Researcher: The target is a DUF4158 domain-containing protein from Streptomyces, possibly a single domain of it. The site spans helices and loops, mixing hydrophobic side chains with several arginines.

Target sequence: MARTPLDLDELVEHWTLLKDEQALVSGKRGATRLGLAVLLKFYTQYGRFPRNRAELPGEAVEFVARSVQVPASELWVRWSAGRRRCTGRGR

Starting nanobody sequence: QVQLQESGGGLVQPGGSLRLSCIASGRTDEIDLMGWFRQVPGKERTFVSGIIVDNDTTYYVNSVKGRFTISRDRAKNTVYLQMNSLKPEDTAVYYCAAFDVEGFIWYWGQGTQVTVSS

Modeller: Every structure and binding outcome here is computed, and none is measured. Each candidate is built on and compared with the template, the best design so far.

Researcher: Could Y59G+V101T+E102D give the binder a tighter hold on the target?

Modeller: No, the predicted hold is far looser. In the template, binder Y59 in CDR2 rests against target L40, Y43 and F49. In CDR3, V101 meets target G35 and L36, and E102 forms a salt bridge with target R78. The candidate has no reliable pose. Removing a ring, adding polarity and shortening the acid could each contribute.

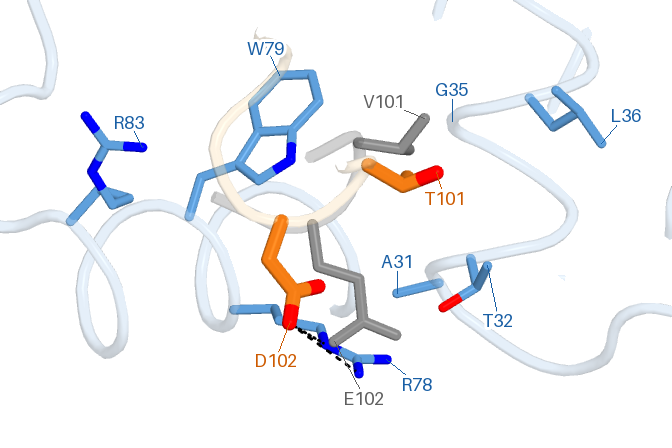
V101T and E102D near target G35, L36 and R78, with old side chains gray, new ones orange and target residues blue. Here and below, any dashes link polar atoms that lie close in one sampled model; a bond that most other predictions lack is treated as absent in the text.

Researcher: If N55I+G103Q+F104M were made, would binding suffer?

Modeller: Yes, predicted binding suffers badly. Binder N55 and G103 only graze the target, but F104 in CDR3 sits among target P50, R51, N52, R53, L56 and W79. Flexible methionine may fill that space less well than a flat ring, though the candidate cannot be placed with confidence and the replacements are not separated.

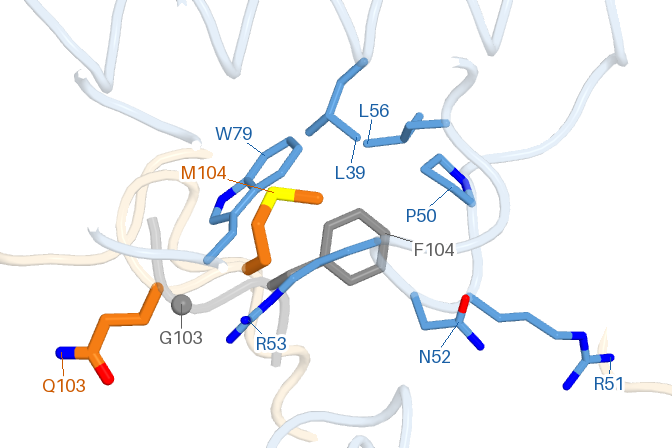
F104M and G103Q near target P50, R53, L56 and W79.

Researcher: Any binding benefit from I52L?

Modeller: Yes, a predicted benefit, and this becomes the template. Isoleucine at this CDR2 position brushes target L40, while leucine brushes both L36 and L40. Elsewhere, binder E102 gains contact with target T32, and binder V101 loses target L36. Moving the side chain's branch outward may suit this hydrophobic patch, but such light contacts explain little.

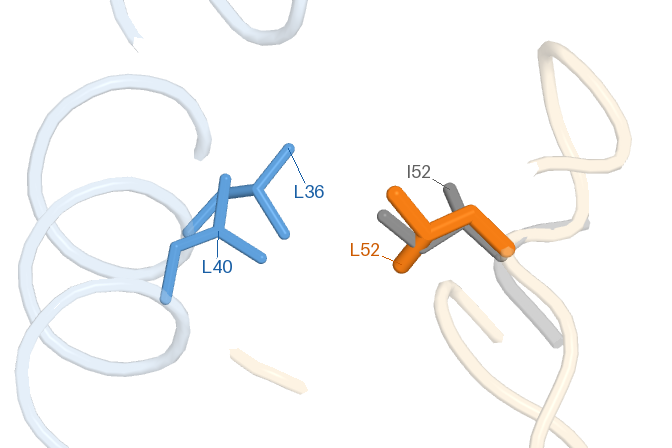
I52L beside target L36 and L40.

Researcher: Does L33F+G103Q+F104Y leave the binder's affinity intact?

Modeller: No, predicted affinity drops sharply. Binder L33 in CDR1 lies against target F49 in the template, and binder G103 skims target R53, W79 and G82. All three replacements add bulk, so crowding is plausible, but there is no dependable pose to confirm it.

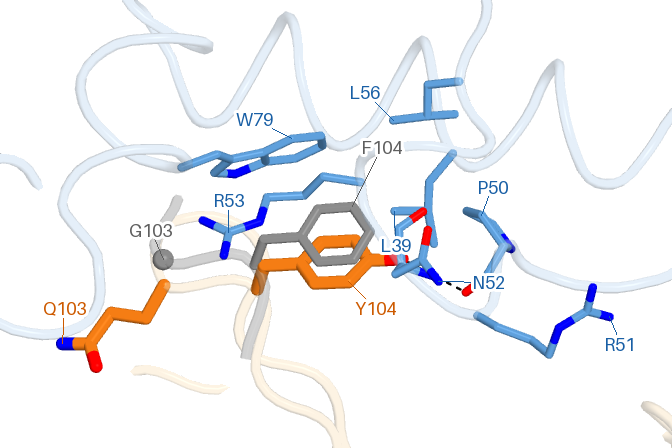
F104Y and G103Q near target L39, P50, R53 and W79.

Researcher: Does binding get worse or better with E102S+G103S+F104Y?

Modeller: Much worse, the prediction says. Binder S102 makes a hydrogen bond to target R78 where glutamate makes a salt bridge. Binder Y104 hydrogen-bonds to the backbone of target P50 and N52 but leaves L56, and binder W106 loses its hold on target P50 and R51. The new polar contacts apparently fail to repay the lost packing and charge pairing.

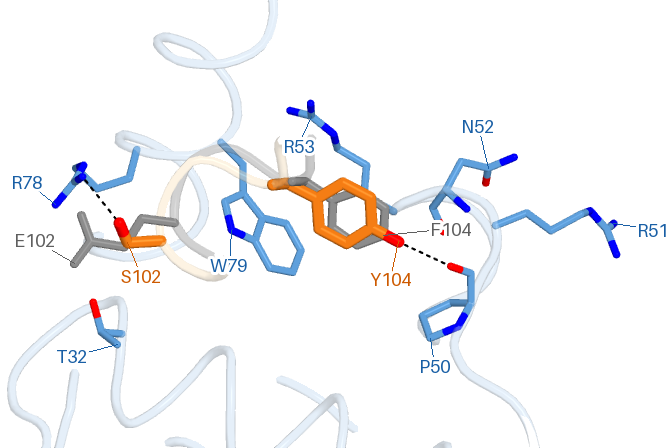
F104Y and E102S near target P50, N52, R78 and W79.

Researcher: Could Y59F+F104V+W106V tighten the hold?

Modeller: No, the modelled hold is far looser, with no trustworthy pose. The template's W106 lies against target F49 and R51 and hydrogen-bonds to the P50 backbone. Valines at binder positions 104 and 106 remove two broad rings, probably leaving much of the site uncovered. The cost of losing binder Y59's hydroxyl cannot be separated out.

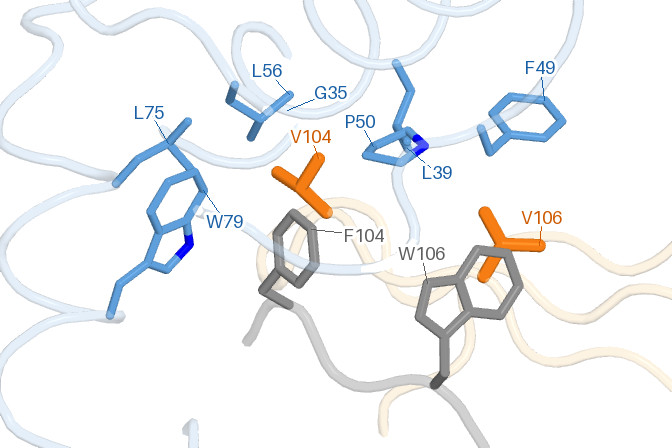
F104V and W106V near target L39, F49, P50 and W79.

Researcher: Would binding suffer with V101M+E102L+F104Y?

Modeller: Yes, it is expected to suffer greatly. Leucine cannot reproduce binder E102's salt bridge to target R78 or its hydrogen bond to T32. Methionine needs more room beside target G35, and tyrosine adds a hydroxyl to a closely surrounded ring. These are only possible causes, since the candidate's placement is uncertain.

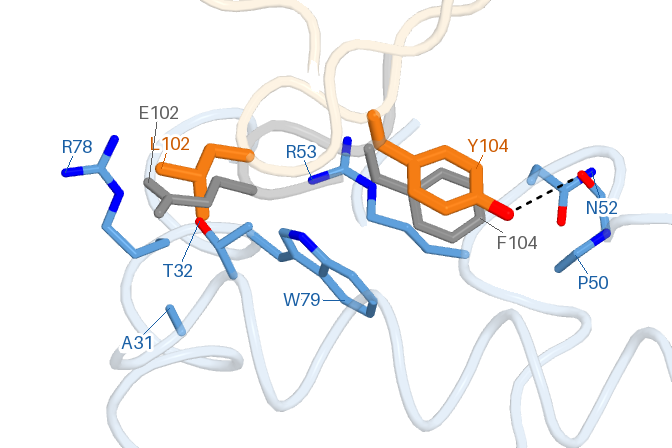
F104Y and E102L near target T32, R53, R78 and W79.

Researcher: Any benefit from L52I+D54W+F104Y?

Modeller: None. It is a large predicted liability, and no clear pose emerges. It undoes the binder's leucine at 52, removes the salt bridge between binder D54 and target K28, and again puts tyrosine at 104. That tyrosine is a recurring suspect, but always in the company of other replacements.

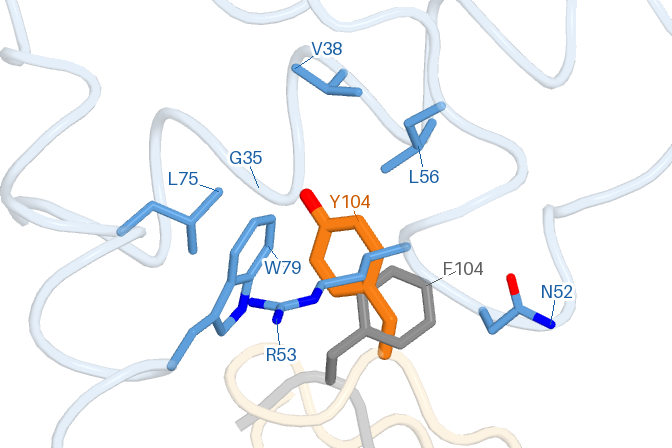
F104Y among target V38, R53, L56, L75 and W79.

Researcher: Does L52E+D54Y+F104R leave affinity intact?

Modeller: No, computed affinity drops steeply. Charges replace two hydrophobic binder residues, one near target L36 and L40, the other against target L56 and W79 and close to R51 and R53. Burying charge is costly, and arginine may also be repelled, though no convincing pose is available to show this.

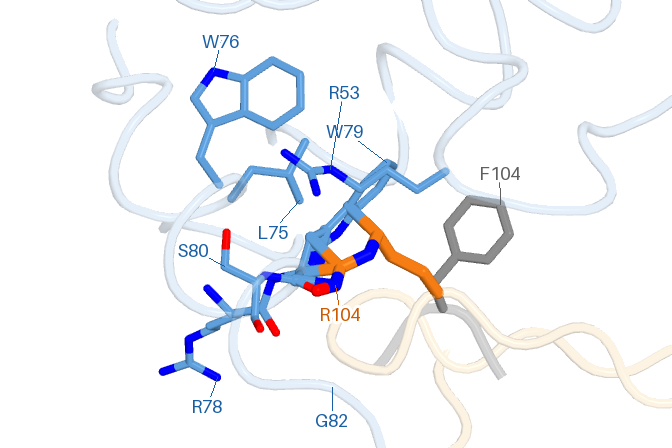
F104R near target R53, L75, R78 and W79.

Researcher: Is binding worse or better with E102A+G103Y+I105E?

Modeller: Better, most likely, according to the prediction, and all three enter the template. Binder A102 gives up the salt bridge to target R78 but still touches A31. Binder Y103 now lies against target R78 and G82, and binder E105 pairs with target R53 and R83, where isoleucine has no steady partner.

The pose shifts too: framework E44 gains a salt bridge to target R51, while binder F47 and T57 lose target Y43 and L24, respectively. Acids plausibly suit this arginine-rich surface, but no single replacement can take the credit.

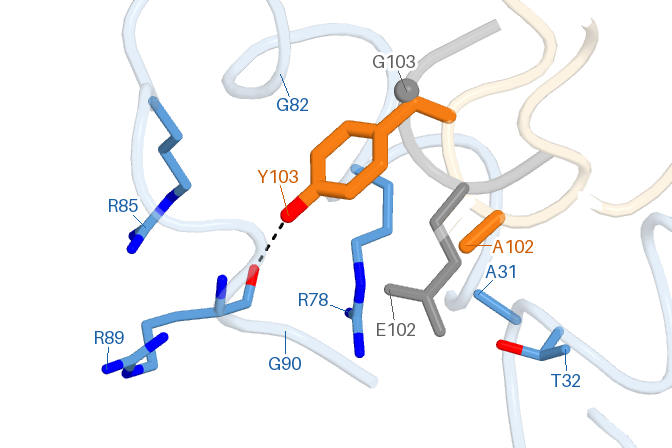
E102A and G103Y near target A31, T32, R78 and G82.

Researcher: Could T57R give a tighter hold?

Modeller: No, the predicted hold stays similar, so the template keeps threonine. Binder T57 in CDR2 has no steady contact, and arginine just reaches target D20. Meanwhile, binder E105 loses its salt bridge to target R83 and binder W106 leaves target F49, perhaps offsetting any gain.

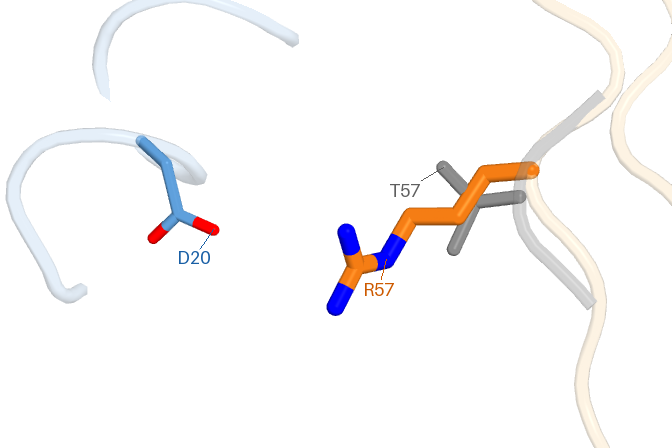
T57R beside target D20.

Researcher: If D32W+V101Q+A102D were made, would binding suffer?

Modeller: Yes, modelled binding suffers. Binder W32 trades a salt bridge with target R91 for packing against L36, L39, L40 and F49. Binder Q101 hydrogen-bonds to target K28, and binder D102 pairs with target R78. However, the pose moves, separating binder Y103 from target R78 and binder F104 from target V38 and P50. The new contacts may come at the expense of CDR3's fit.

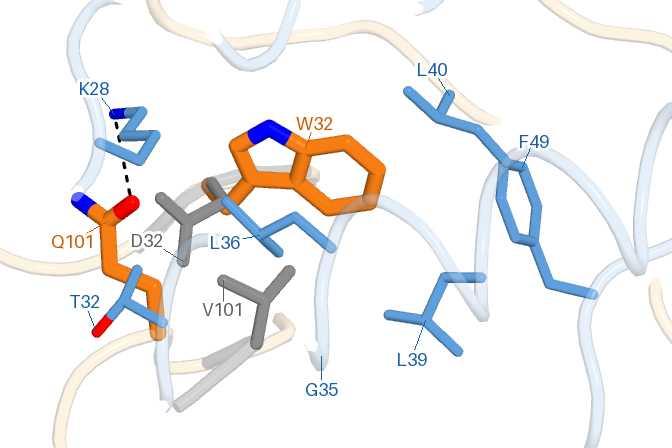
V101Q and D32W near target K28, L36, L39, L40 and F49.

Researcher: Any binding benefit from F99I?

Modeller: No benefit and no harm are predicted, and F99 stays. Its ring touches target L39, whereas isoleucine finds no lasting partner. Binder L33 picks up that leucine, and binder F37 and W106 gain target P50, so neighbours appear to compensate.

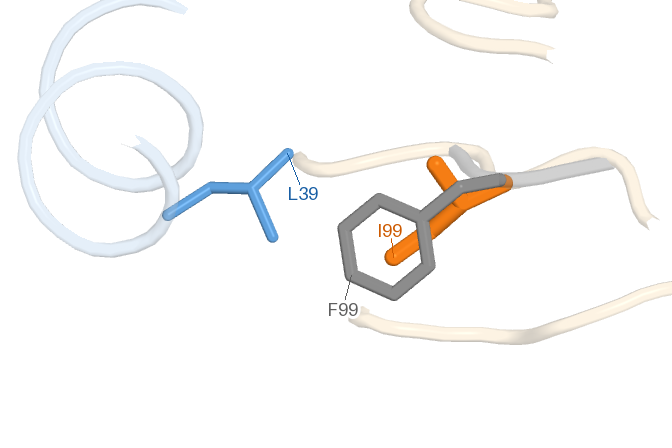
F99I beside target L39.

Researcher: Does W106I leave affinity intact?

Modeller: Yes, predicted affinity is about intact, and the template is unchanged. Isoleucine keeps contact with target R51 but loses F49 and the hydrogen bond to P50. Binder F104 also loses some packing, while binder V101 gains target L39 and binder A102 gains a backbone hydrogen bond to target W79. Tryptophan seems dispensable in this template.

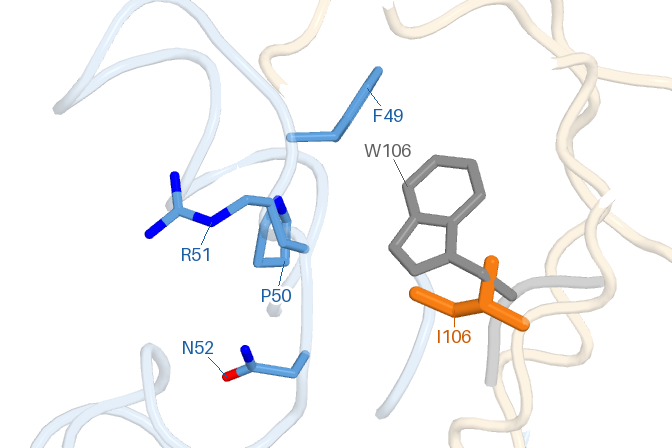
W106I near target F49, P50 and R51.

Researcher: Does binding get worse or better with Y59W+A102L+Y103L?

Modeller: Far worse, in the prediction. Binder W59 loses tyrosine's contacts with target L40, Y43 and F49 and merely grazes L24. Binder L102 reaches target A31, T32 and R78, but L103 has no steady partner. The pose shifts, and binder F104 loses target G35 and V38. Losing both tyrosines' packing is a plausible cause, though their shares are unknown.

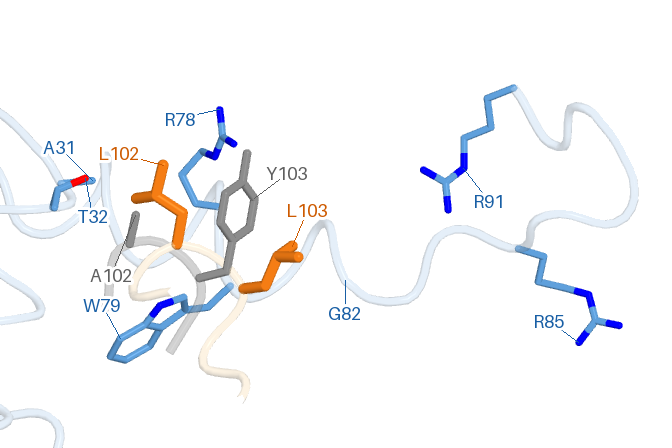
A102L and Y103L near target A31, T32, R78 and G82.

Researcher: Could N55R tighten the hold on the target?

Modeller: No, the computed hold stays similar, and N55 remains. Asparagine only brushes target L24, while arginine lies against it and hydrogen-bonds to the backbone of target A23. Those contacts may only just repay the cost of restraining a long, flexible side chain.

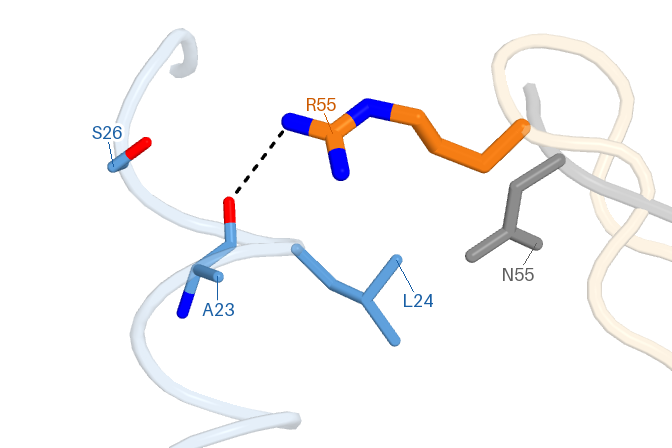
N55R near target A23 and L24.

Researcher: Would binding suffer with D54Q?

Modeller: No, it is predicted to hold steady, and the template keeps D54. Glutamine exchanges the salt bridge to target K28 for packing against L24 and a hydrogen bond to its backbone, while binder W106 loses target F49. The salt bridge therefore looks replaceable.

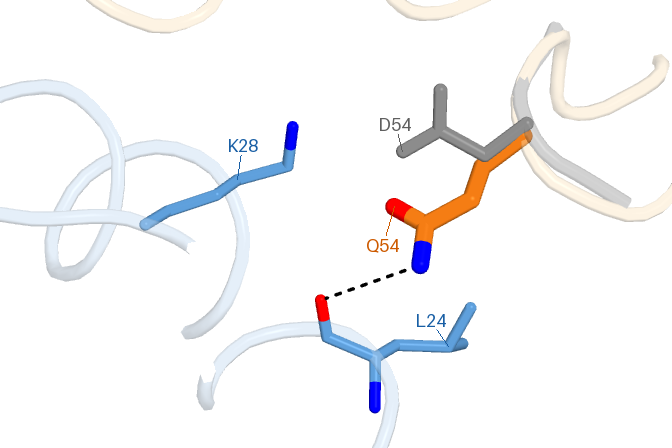
D54Q near target L24 and K28.

Researcher: Any benefit from R27H+E30D+N55K?

Modeller: Neither benefit nor harm is expected, so none is carried forward. Binder position 27 makes no steady contact either way. The acid at 30 moves from target R91 to a salt bridge with R83, and binder K55 rests on target L24. These contacts seem to add little overall.

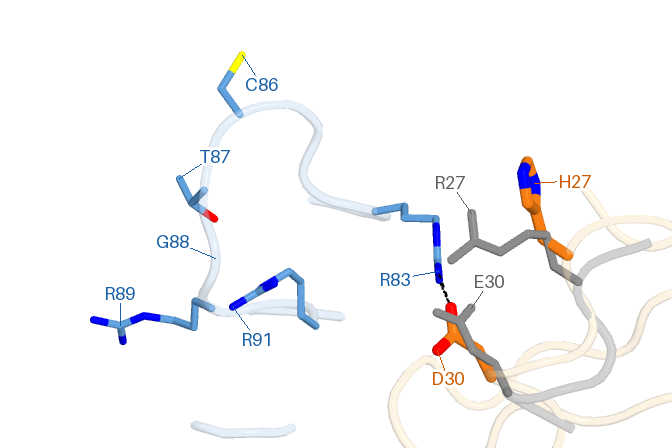
E30D and R27H with target R83 and R91.

Researcher: Does L33V+T57R+W106I leave affinity intact?

Modeller: Predicted affinity actually increases, and this becomes the template. Binder V33 touches target L39 as well as F49. Binder R57 forms a salt bridge with target D20 and lies along L24, where threonine has no steady contact. Binder I106 keeps only target R51, while binder F47 regains target Y43 and binder F99 gains target F49.

T57R and W106I are each about neutral alone, and L33V is never seen alone, so the gain could come from valine or from the combination. Smaller side chains may let neighbouring rings settle closer.

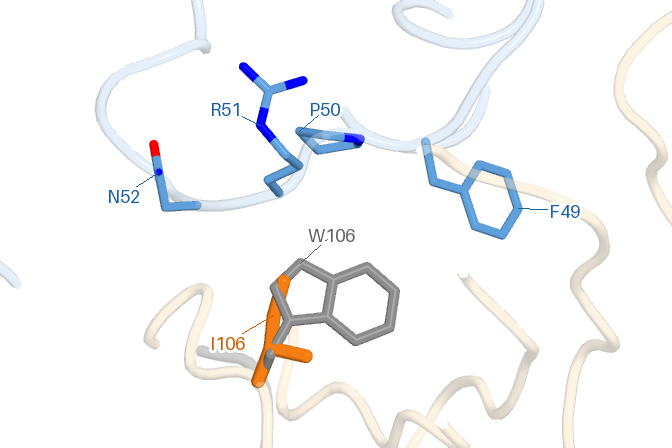
W106I beside target F49, P50, R51 and N52.

Researcher: Which design is best overall?

Modeller: That latest template, predicted to bind far better than the start, with a confidently modelled interface. It carries L33V+I52L+T57R+E102A+G103Y+I105E+W106I.

Final sequence: QVQLQESGGGLVQPGGSLRLSCIASGRTDEIDVMGWFRQVPGKERTFVSGILVDNDRTYYVNSVKGRFTISRDRAKNTVYLQMNSLKPEDTAVYYCAAFDVAYFEIYWGQGTQVTVSS

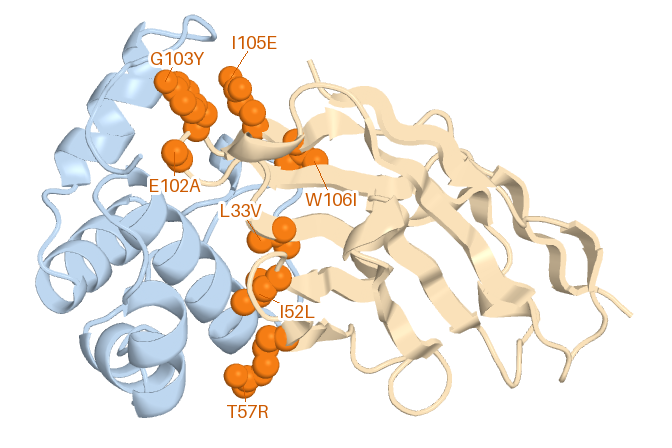
The whole final complex, with the target pale blue, the binder pale orange and side chains that differ from the start as orange spheres.

Researcher: What does this target want from a binder?

Modeller: The predictions favor a hydrophobic centre built around aromatic rings. Binder F104 sits among target G35, V38, L39, P50, R53, L56 and W79. Binder Y59 and framework F47 cover target Y43 and F49, and binder Y103 lies against target R78 and C86. Around these rings, modest aliphatic side chains fit: valine at 33 and 101, leucine at 52, alanine at 102 and isoleucine at 106.

They also favor complementary charges around that centre, pairing binder E44 with target R51, binder E105 with target R83, and binder R57 with target D20. Binder D54 pairs with target K28 but tolerates glutamine, and positions 55 and 99 also allow some variation.

They argue against replacing binder F104 or Y59. Every candidate that does so fares far worse, although each carries other replacements too. Charges facing the hydrophobic patches and bulk that displaces CDR3 also look risky, and a new contact alone is no assurance of better predicted binding.